The target is a bacterial UmuC domain-containing protein.

Target sequence: MLPEVFYLNLDSIELQAERAIDPTLKTRAIAIISSSDSNGTIISLSHEAEQEGLYKGMKVSIAKKKKSAVQFLPYNRPLYQRVNKYTYDTLSSFSPVIEPSGMSGFYMDMKGWLFE

Starting minibinder sequence: HELLKPYSVIINVKLQDIEDGKASSILDIFLIDKSGKKIYGVRFDAATKEIEILGSAPPYLKDLLKEIVAKVDEMIKELEEKIIKVLEKIGNE

This is the structural model for those sequences.
């Protein structure tokens, strides 16, 4: 009847991870891409890049024609997997049962949370 | 664990402006019915405590959502601190 399962998504955690390993990126217009190939798309991007007219799902080929000031970063799966693992480990204080979903999402058992 | 599906609340947390070990967060919080349909939502600014209604809802859902927001507000500072520590650990590796 009442909500018992939460889906937590850490929006743009990949971008925050990239800025954590390279602090020179903290104020720059950046976009993380799925691939440098012709079918590559923007996975995540900074606010500065959004102000330049870029958006999630935009084809990289189109984005590169529009703006030369945006720095495009490859998809660093090992980095995001490590962040995901550490995040999973730290969420134990909120729920006894947590299931990761993708690189940024977590299903969490929150039974009884609203009935305390 | 497939046992946790379907979900009843979606919380989308965007950590912004991470400075001096602190973050500001914008949260989009949605109630989900049994079929998985979003029925009501709010946007919550964890720093200012401002709430923006993302639609309309029957009165009993407003009370439920207020309780959810209050509970999430209690949780969000701890969540932010934990995620910042994860990012600091990553940056030191």
């Amino acid at each position: 009847m009442l909500p018992e399962v939460f889906y937590l998504n850490l929006d743009s955690i990949e971008l925050q991870a990239e800025r954590a390993i390279d602090p020179t990126l903290k104020t720059r217009a950046i976009a993380i891409i799925s691939s440098s190939d012709s079918n590559g798309t923007i996975i995540s991007l900074s606010h500065e890049a959004e102000q330049e007219g870029l958006y999630k799902g935009m084809k990289v080929s189109i984005a590169k024609k529009k703006k030369s000031a945006v720095q495009f970063l490859p998809y660093n799966r090992p980095l995001y997997q490590r962040v995901n693992k550490y995040t999973y480990d730290t969420l134990s204080s909120f729920s006894p049962v947590i299931e990761p979903s993708g690189m940024s999402g977590f299903y969490m058992d929150m039974k009884g949370w609203l009935f305390e | 664990h497939e046992l946790l599906k379907p979900y009843s609340v979606i919380i989308n947390v965007k950590l912004q402006d991470i400075e001096d070990g602190k973050a500001s967060s914008i949260l989009d919080i949605f109630l989900i019915d049994k079929s998985g349909k979003k029925i009501y939502g709010v946007r919550f600014d964890a720093a200012t405590k401002e709430i923006e209604i993302l639609g309309s809802a029957p009165p009993y859902l407003k009370d439920l959502l207020k309780e959810i927001v209050a509970k999430v507000d209690e949780m969000i500072k701890e969540l932010e601190e934990k995620i910042i520590k994860v990012l600091e650990k990553i940056g030191n590796e």

All structures and binding effects described here are computed estimates, and only experiments could confirm them.

## Variant 1: N12H/K89L

The pair N12H/K89L brings a predicted loss relative to the starting design, which serves as the first template. Asn12, on the binder's first strand, hydrogen-bonds to the target's Asn9 and Asp11, whereas histidine only grazes them. On the binder's helix, Lys89 lies against target Tyr86, and the shorter leucine finds no lasting partner. Both sites give up interactions, so either mutation could be responsible.

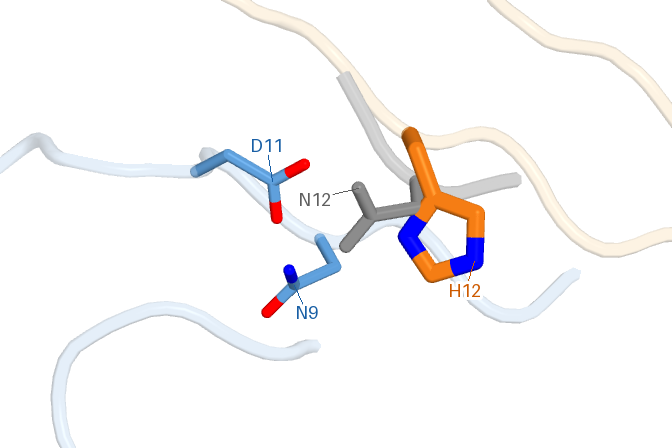
The N12H site beside target Asn9 and Asp11, with the old side chain in gray, the new one in orange and target residues in blue. The close-ups each come from a single predicted structure, whose polar contacts are dashed; a bond that most other predictions lack is treated as absent in the text.

## Variant 2: S8W/I11N

With S8W/I11N, the binder is less likely to bind, by the model. Both positions belong to the strand that pairs with the target's own. Trp8 keeps the serine's backbone hydrogen bonding to target Val5, while its packing moves from target Pro3 to Glu4.

More changes at binder position 11. Isoleucine packs against the target's Phe6 and Leu8 and pairs through its backbone with Tyr7 and Asn9, but asparagine merely brushes Tyr7, and the binder shifts. A polar amide is plausibly a poor partner for this greasy surface, though the tryptophan may share the blame.

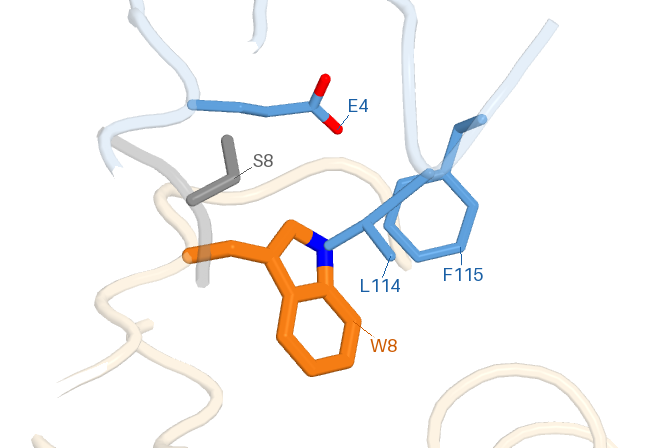
S8W with target Glu4, Leu114 and Phe115, the old binder overlaid on the new pose.

## Variant 3: E2D/K5A

Predicted affinity is essentially unchanged by E2D/K5A. These residues lie in the binder's N-terminal loop, and neither holds a stable contact with the target before or after mutation. Some packing by the binder's helix against target Leu8 and Phe94 drops out, without evident cost. The template stays as it is.

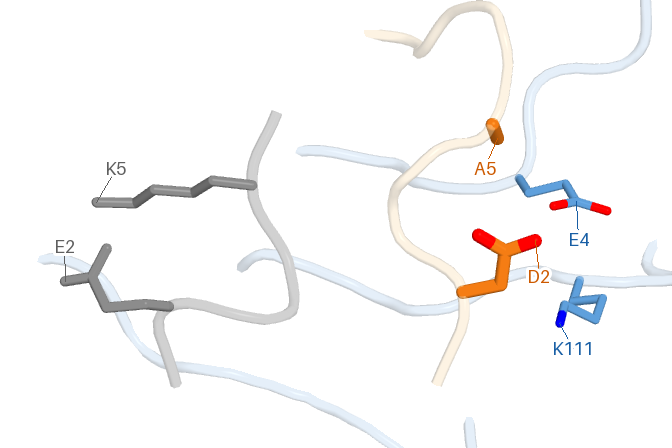
E2D/K5A with target Glu4 and Lys111, the old binder overlaid on the new pose.

## Variant 4: H1L

H1L performs on a par with the template in silico and is not retained. Neither histidine nor leucine at the binder's first position settles against the target. A hydrophobic side chain usually pays off only when it has a surface to bury itself against, and this one appears to have none.

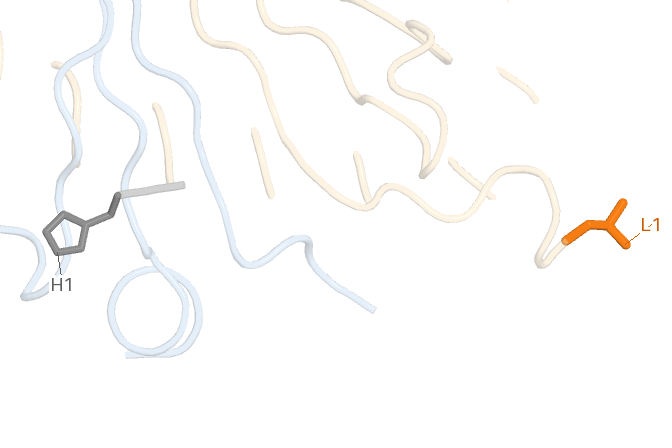
H1L, with the old binder overlaid on the new pose and no target residue near enough to draw.

## Variant 5: K71R/I90M

Combining K71R and I90M, both on the binder's helix, gives neither a predicted gain nor a loss. Arg71 preserves the lysine's packing on target Trp113, and adds a hydrogen bond to that residue's backbone and a salt bridge to target Glu116. Met90 still reaches the target's Leu79 and Arg82 but lets go of Val83 and Tyr86, which isoleucine also covers.

The binder shifts as well. The new polar interactions may offset the lost packing, or neither may matter much. The template is kept.

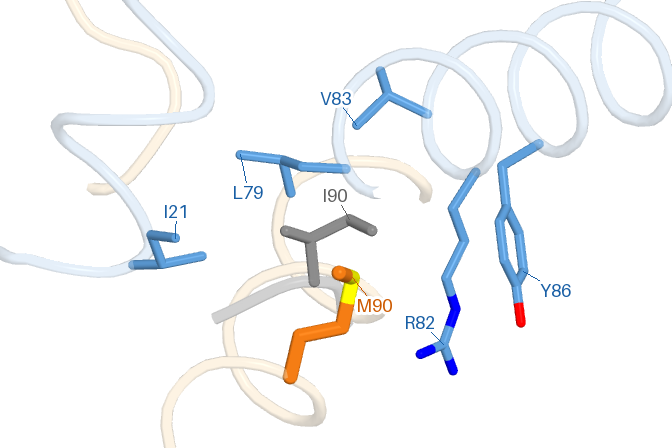
I90M among target Ile21, Leu79, Arg82, Val83 and Tyr86.

## Variant 6: I11R

The single mutation I11R underperforms in silico. The binder's Arg11 still touches target Phe6 but no longer Leu8, and its backbone partners change from target Tyr7 and Asn9 to Val5 and Tyr7. The strand has slid along the target, and the binder's His1 and Leu4 now meet target Phe115. Those additions do not compensate, probably because a long, charged side chain is ill suited to the hydrophobic surroundings of Phe6.

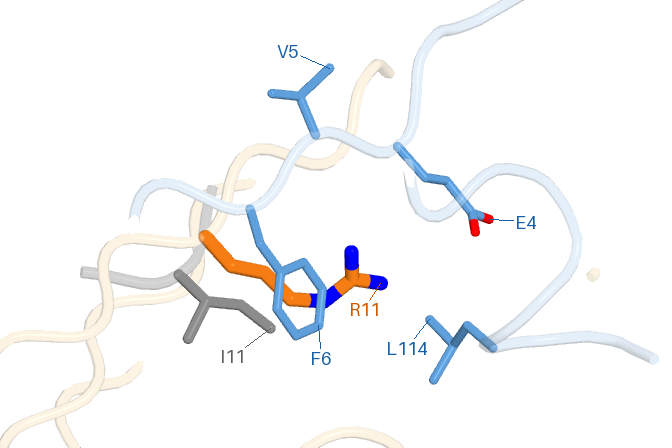
I11R with target Glu4, Val5, Phe6 and Leu114, the old binder overlaid on the new pose.

## Variant 7: I83N

I83N leaves the binder about as likely to bind as before, by the model. Ile83, on the binder's helix, packs against the target's Leu10 and Thr87, while asparagine makes only glancing contact with Thr87. Binder Asn12 also loses its hydrogen bonds. New packing appears elsewhere, including binder Val13 on target Leu10, but the contacts do not clearly explain the tolerance. The template keeps isoleucine.

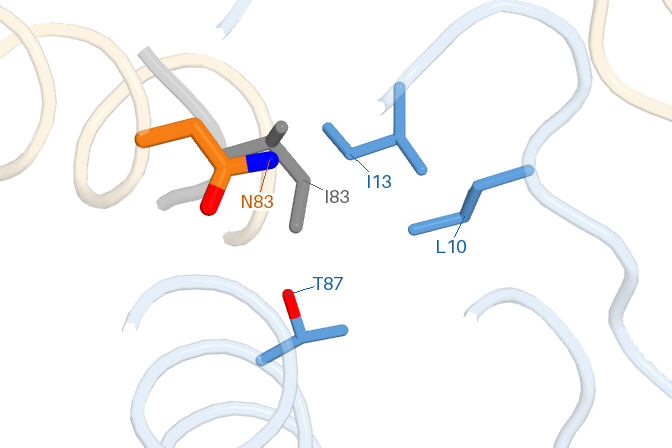
I83N near target Leu10, Ile13 and Thr87.

## Variant 8: N12S/K89H

Predicted affinity is lower for N12S/K89H. The binder's His89 maintains the contact with target Tyr86, but Ser12 gives up the asparagine's hydrogen bonds to target Asn9 and Asp11 and scarcely reaches Tyr7. Backbone hydrogen bonds from binder Val9 to target Tyr7 and from binder Leu15 to target Gln16 also disappear. The contacts point toward a loosened strand, although the two mutations are not tested separately.

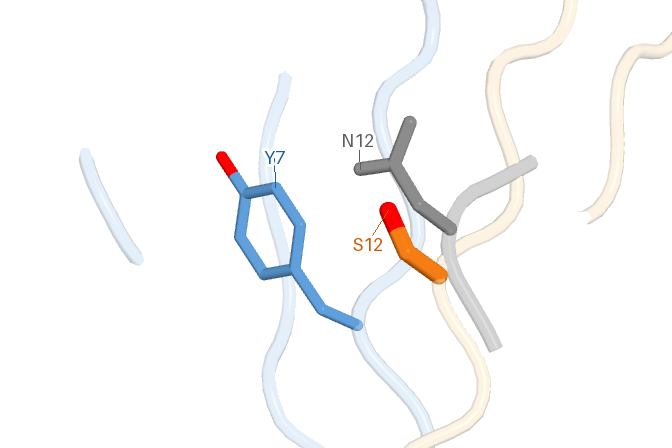
N12S beside target Tyr7, the old binder overlaid on the new pose.

## Variant 9: N12F

N12F yields a predicted gain and becomes the template. The binder's Phe12 abandons the hydrogen bonds to target Asn9 and Asp11 and packs against target Tyr7 instead. The strand slides by two residues, so that binder Val9 pairs with target Pro3 and Val5, and binder Ile11 with target Val5 and Tyr7. In the N-terminal loop, binder Leu4 now rests on the target's Leu114 and Phe115, and binder Lys5 on Phe115.

A two-residue slide keeps each side chain on the same face of a strand while changing its neighbors. I11R produces a similar slide with a predicted loss, so the movement alone is not enough. The benefit probably comes from seating one aromatic ring against another while position 11 stays hydrophobic.

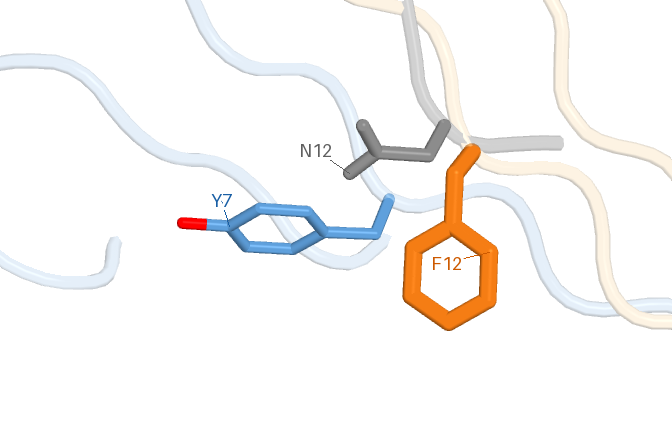
N12F against target Tyr7, the old binder overlaid on the new pose.

## Variant 10: I10V/I11F

Against the new template, I10V/I11F underperforms in silico. Binder position 10 only skims target Val5 with either side chain. Phe11 retains the isoleucine's backbone pairing and its packing on target Phe6, so the larger ring finds no new partner. Elsewhere, binder Lys5 leaves target Phe115 and binder Leu79 leaves target Leu8. Extra bulk may disturb the fit, but the local contacts offer no clear explanation.

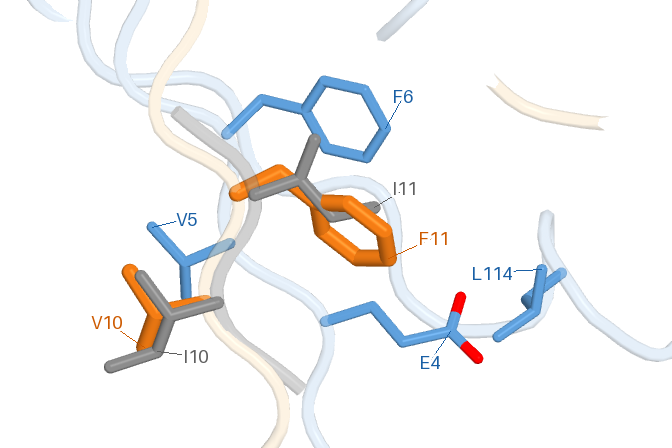
I10V/I11F with target Glu4, Val5, Phe6 and Leu114.

## Variant 11: V9S

V9S results in a predicted loss. In the template, the binder's Val9 packs against target Glu4 and Leu114 while its backbone bonds to target Pro3 and Val5. Serine keeps only the pairing with Val5, and binder Ile68 also loses touch with target Leu114. Valine is both nonpolar and favorable for strand formation, and a small hydroxyl-bearing side chain likely serves neither role as well.

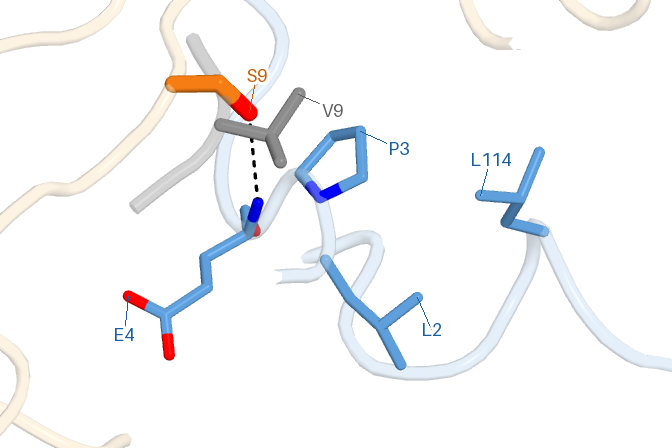
V9S near target Leu2, Pro3, Glu4 and Leu114.

## Variant 12: F12I

The binder carrying F12I is less likely to bind, by the model. Isoleucine still packs on target Tyr7, but contacts lapse elsewhere, including binder Lys5 with target Phe115 and binder Val72 with target Phe6. Hydrophobicity alone thus seems insufficient at binder position 12. The broad, flat ring of phenylalanine may match the tyrosine better than a branched chain does.

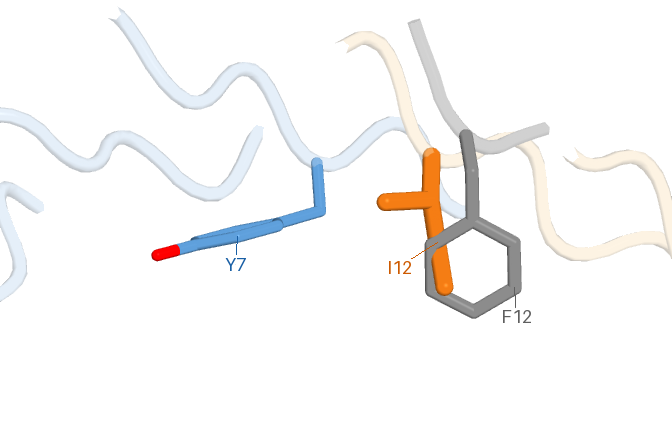
F12I next to target Tyr7.

## Variant 13: L4T

With L4T, predicted affinity is lower. Leu4 ties the binder's N-terminal loop to the target's Leu114 and Phe115, whereas the shorter, more polar threonine makes no persistent contact. Binder Lys5 and Val9 come away from the same patch, and a new contact between binder Leu64 and target Phe115 does not make up for it. In this pose, the loop appears to provide a useful hydrophobic anchor.

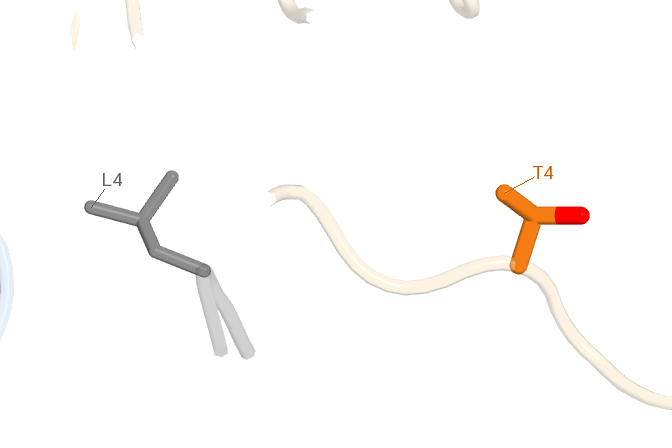
L4T, with the old binder overlaid on the new pose and no target residue within drawing range.

## Variant 14: V9T/I11Y

V9T/I11Y causes a large predicted loss. Backbone pairing survives at both binder positions, but Thr9 lacks the valine's packing on target Glu4 and Leu114. Tyr11 keeps contact with target Phe6 and extends to Leu114, while binder Leu4 loses Leu114 and binder Lys5 loses target Phe115.

Threonine has nearly the shape of valine, so its hydroxyl may be unwelcome here, as the serine result suggests. The tyrosine may also crowd its neighbors. Whatever the share of each, intact backbone hydrogen bonds do not guarantee a favorable prediction.

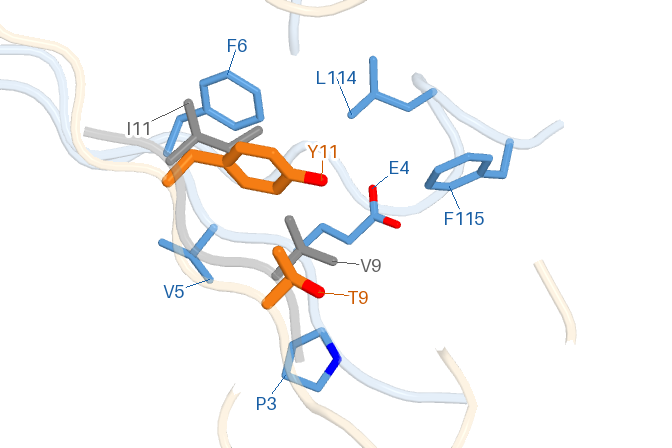
V9T/I11Y with target Pro3, Glu4, Val5, Phe6, Leu114 and Phe115.

## Variant 15: L79F/K82A

The helix variant L79F/K82A underperforms the template in silico. Binder Phe79 keeps the leucine's contact with target Phe94 and exchanges target Leu8 for Leu91 and Met108. Binder Ala82 still touches target Phe94 but cannot reach Thr90 as lysine does. Farther away, binder Val72 separates from target Phe6, and the N-terminal loop loses packing. The larger ring may unsettle the helix, or the lysine's long nonpolar stem may be missed.

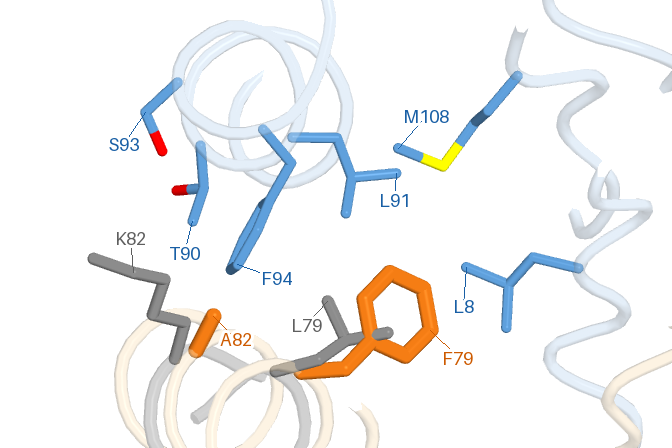
L79F/K82A with target Leu8, Thr90, Leu91, Ser93, Phe94 and Met108.

## Variant 16: I11V/M75L

Predicted affinity is higher for I11V/M75L, and both mutations are carried forward. On the binder's strand, Val11 keeps the backbone pairing with target Val5 and Tyr7 and the packing on Phe6. On its helix, Leu75 meets the same target aromatics as methionine: Phe6, Phe94 and Trp113.

Since the partners are unchanged, the contacts do not account for the gain. Valine is more compact than isoleucine and leucine less flexible than methionine, so a snugger fit around Phe6 is plausible, but neither mutation can be credited alone.

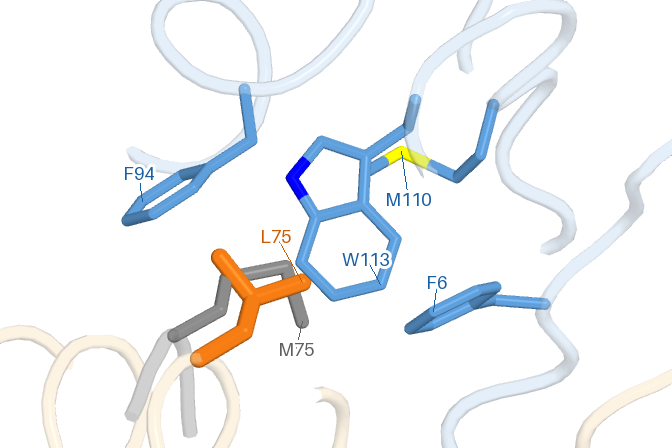
M75L among target Phe6, Phe94, Met110 and Trp113.

## What the target asks of a binder

The best design carries I11V/N12F/M75L. Its modelled interface is confident, and its predicted affinity is much higher than that of the starting design.

Final sequence: HELLKPYSVIVFVKLQDIEDGKASSILDIFLIDKSGKKIYGVRFDAATKEIEILGSAPPYLKDLLKEIVAKVDELIKELEEKIIKVLEKIGNE

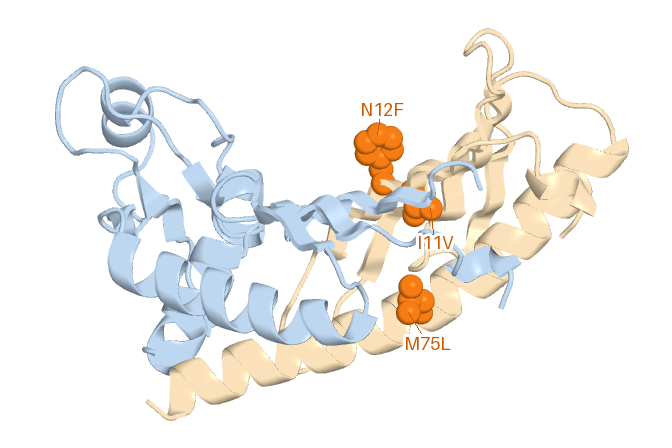
The final complex, with the target in pale blue, the binder in pale orange and the side chains that differ from the start as orange spheres.

The predictions favor a binder strand that pairs, through positions 9, 11, 13 and 15, with the target's backbone from Pro3 to Asp11. Binder positions 9 and 11 are best served by compact, nonpolar side chains, with valine near target Leu114 and Phe6, respectively. Position 12 favors phenylalanine against target Tyr7, and position 4 favors leucine against target Leu114.

The binder's helix covers the adjoining hydrophobic surface. Its Val72, Leu75 and Leu79 lie across the patch formed by target Phe6, Leu91, Phe94 and Trp113, and its Lys82 rests on target Thr90 and Phe94. At the far end, binder Ile90 packs on target Arg82, Val83 and Tyr86, and binder Glu93 forms a salt bridge with target Arg82, although that pairing is never put to the test.

The predictions argue against small polar residues at binder positions 4 and 9, arginine at 11 and isoleucine in place of Phe12. Variants with asparagine or an aromatic ring at 11, or with phenylalanine at 79, also fare worse, though each includes a second mutation. Changes tried at positions 1, 2, 5, 71, 83 and 90 make little difference on the starting template. Overall, the model favors a paired strand and a helix that meet the target with closely fitting hydrophobic side chains.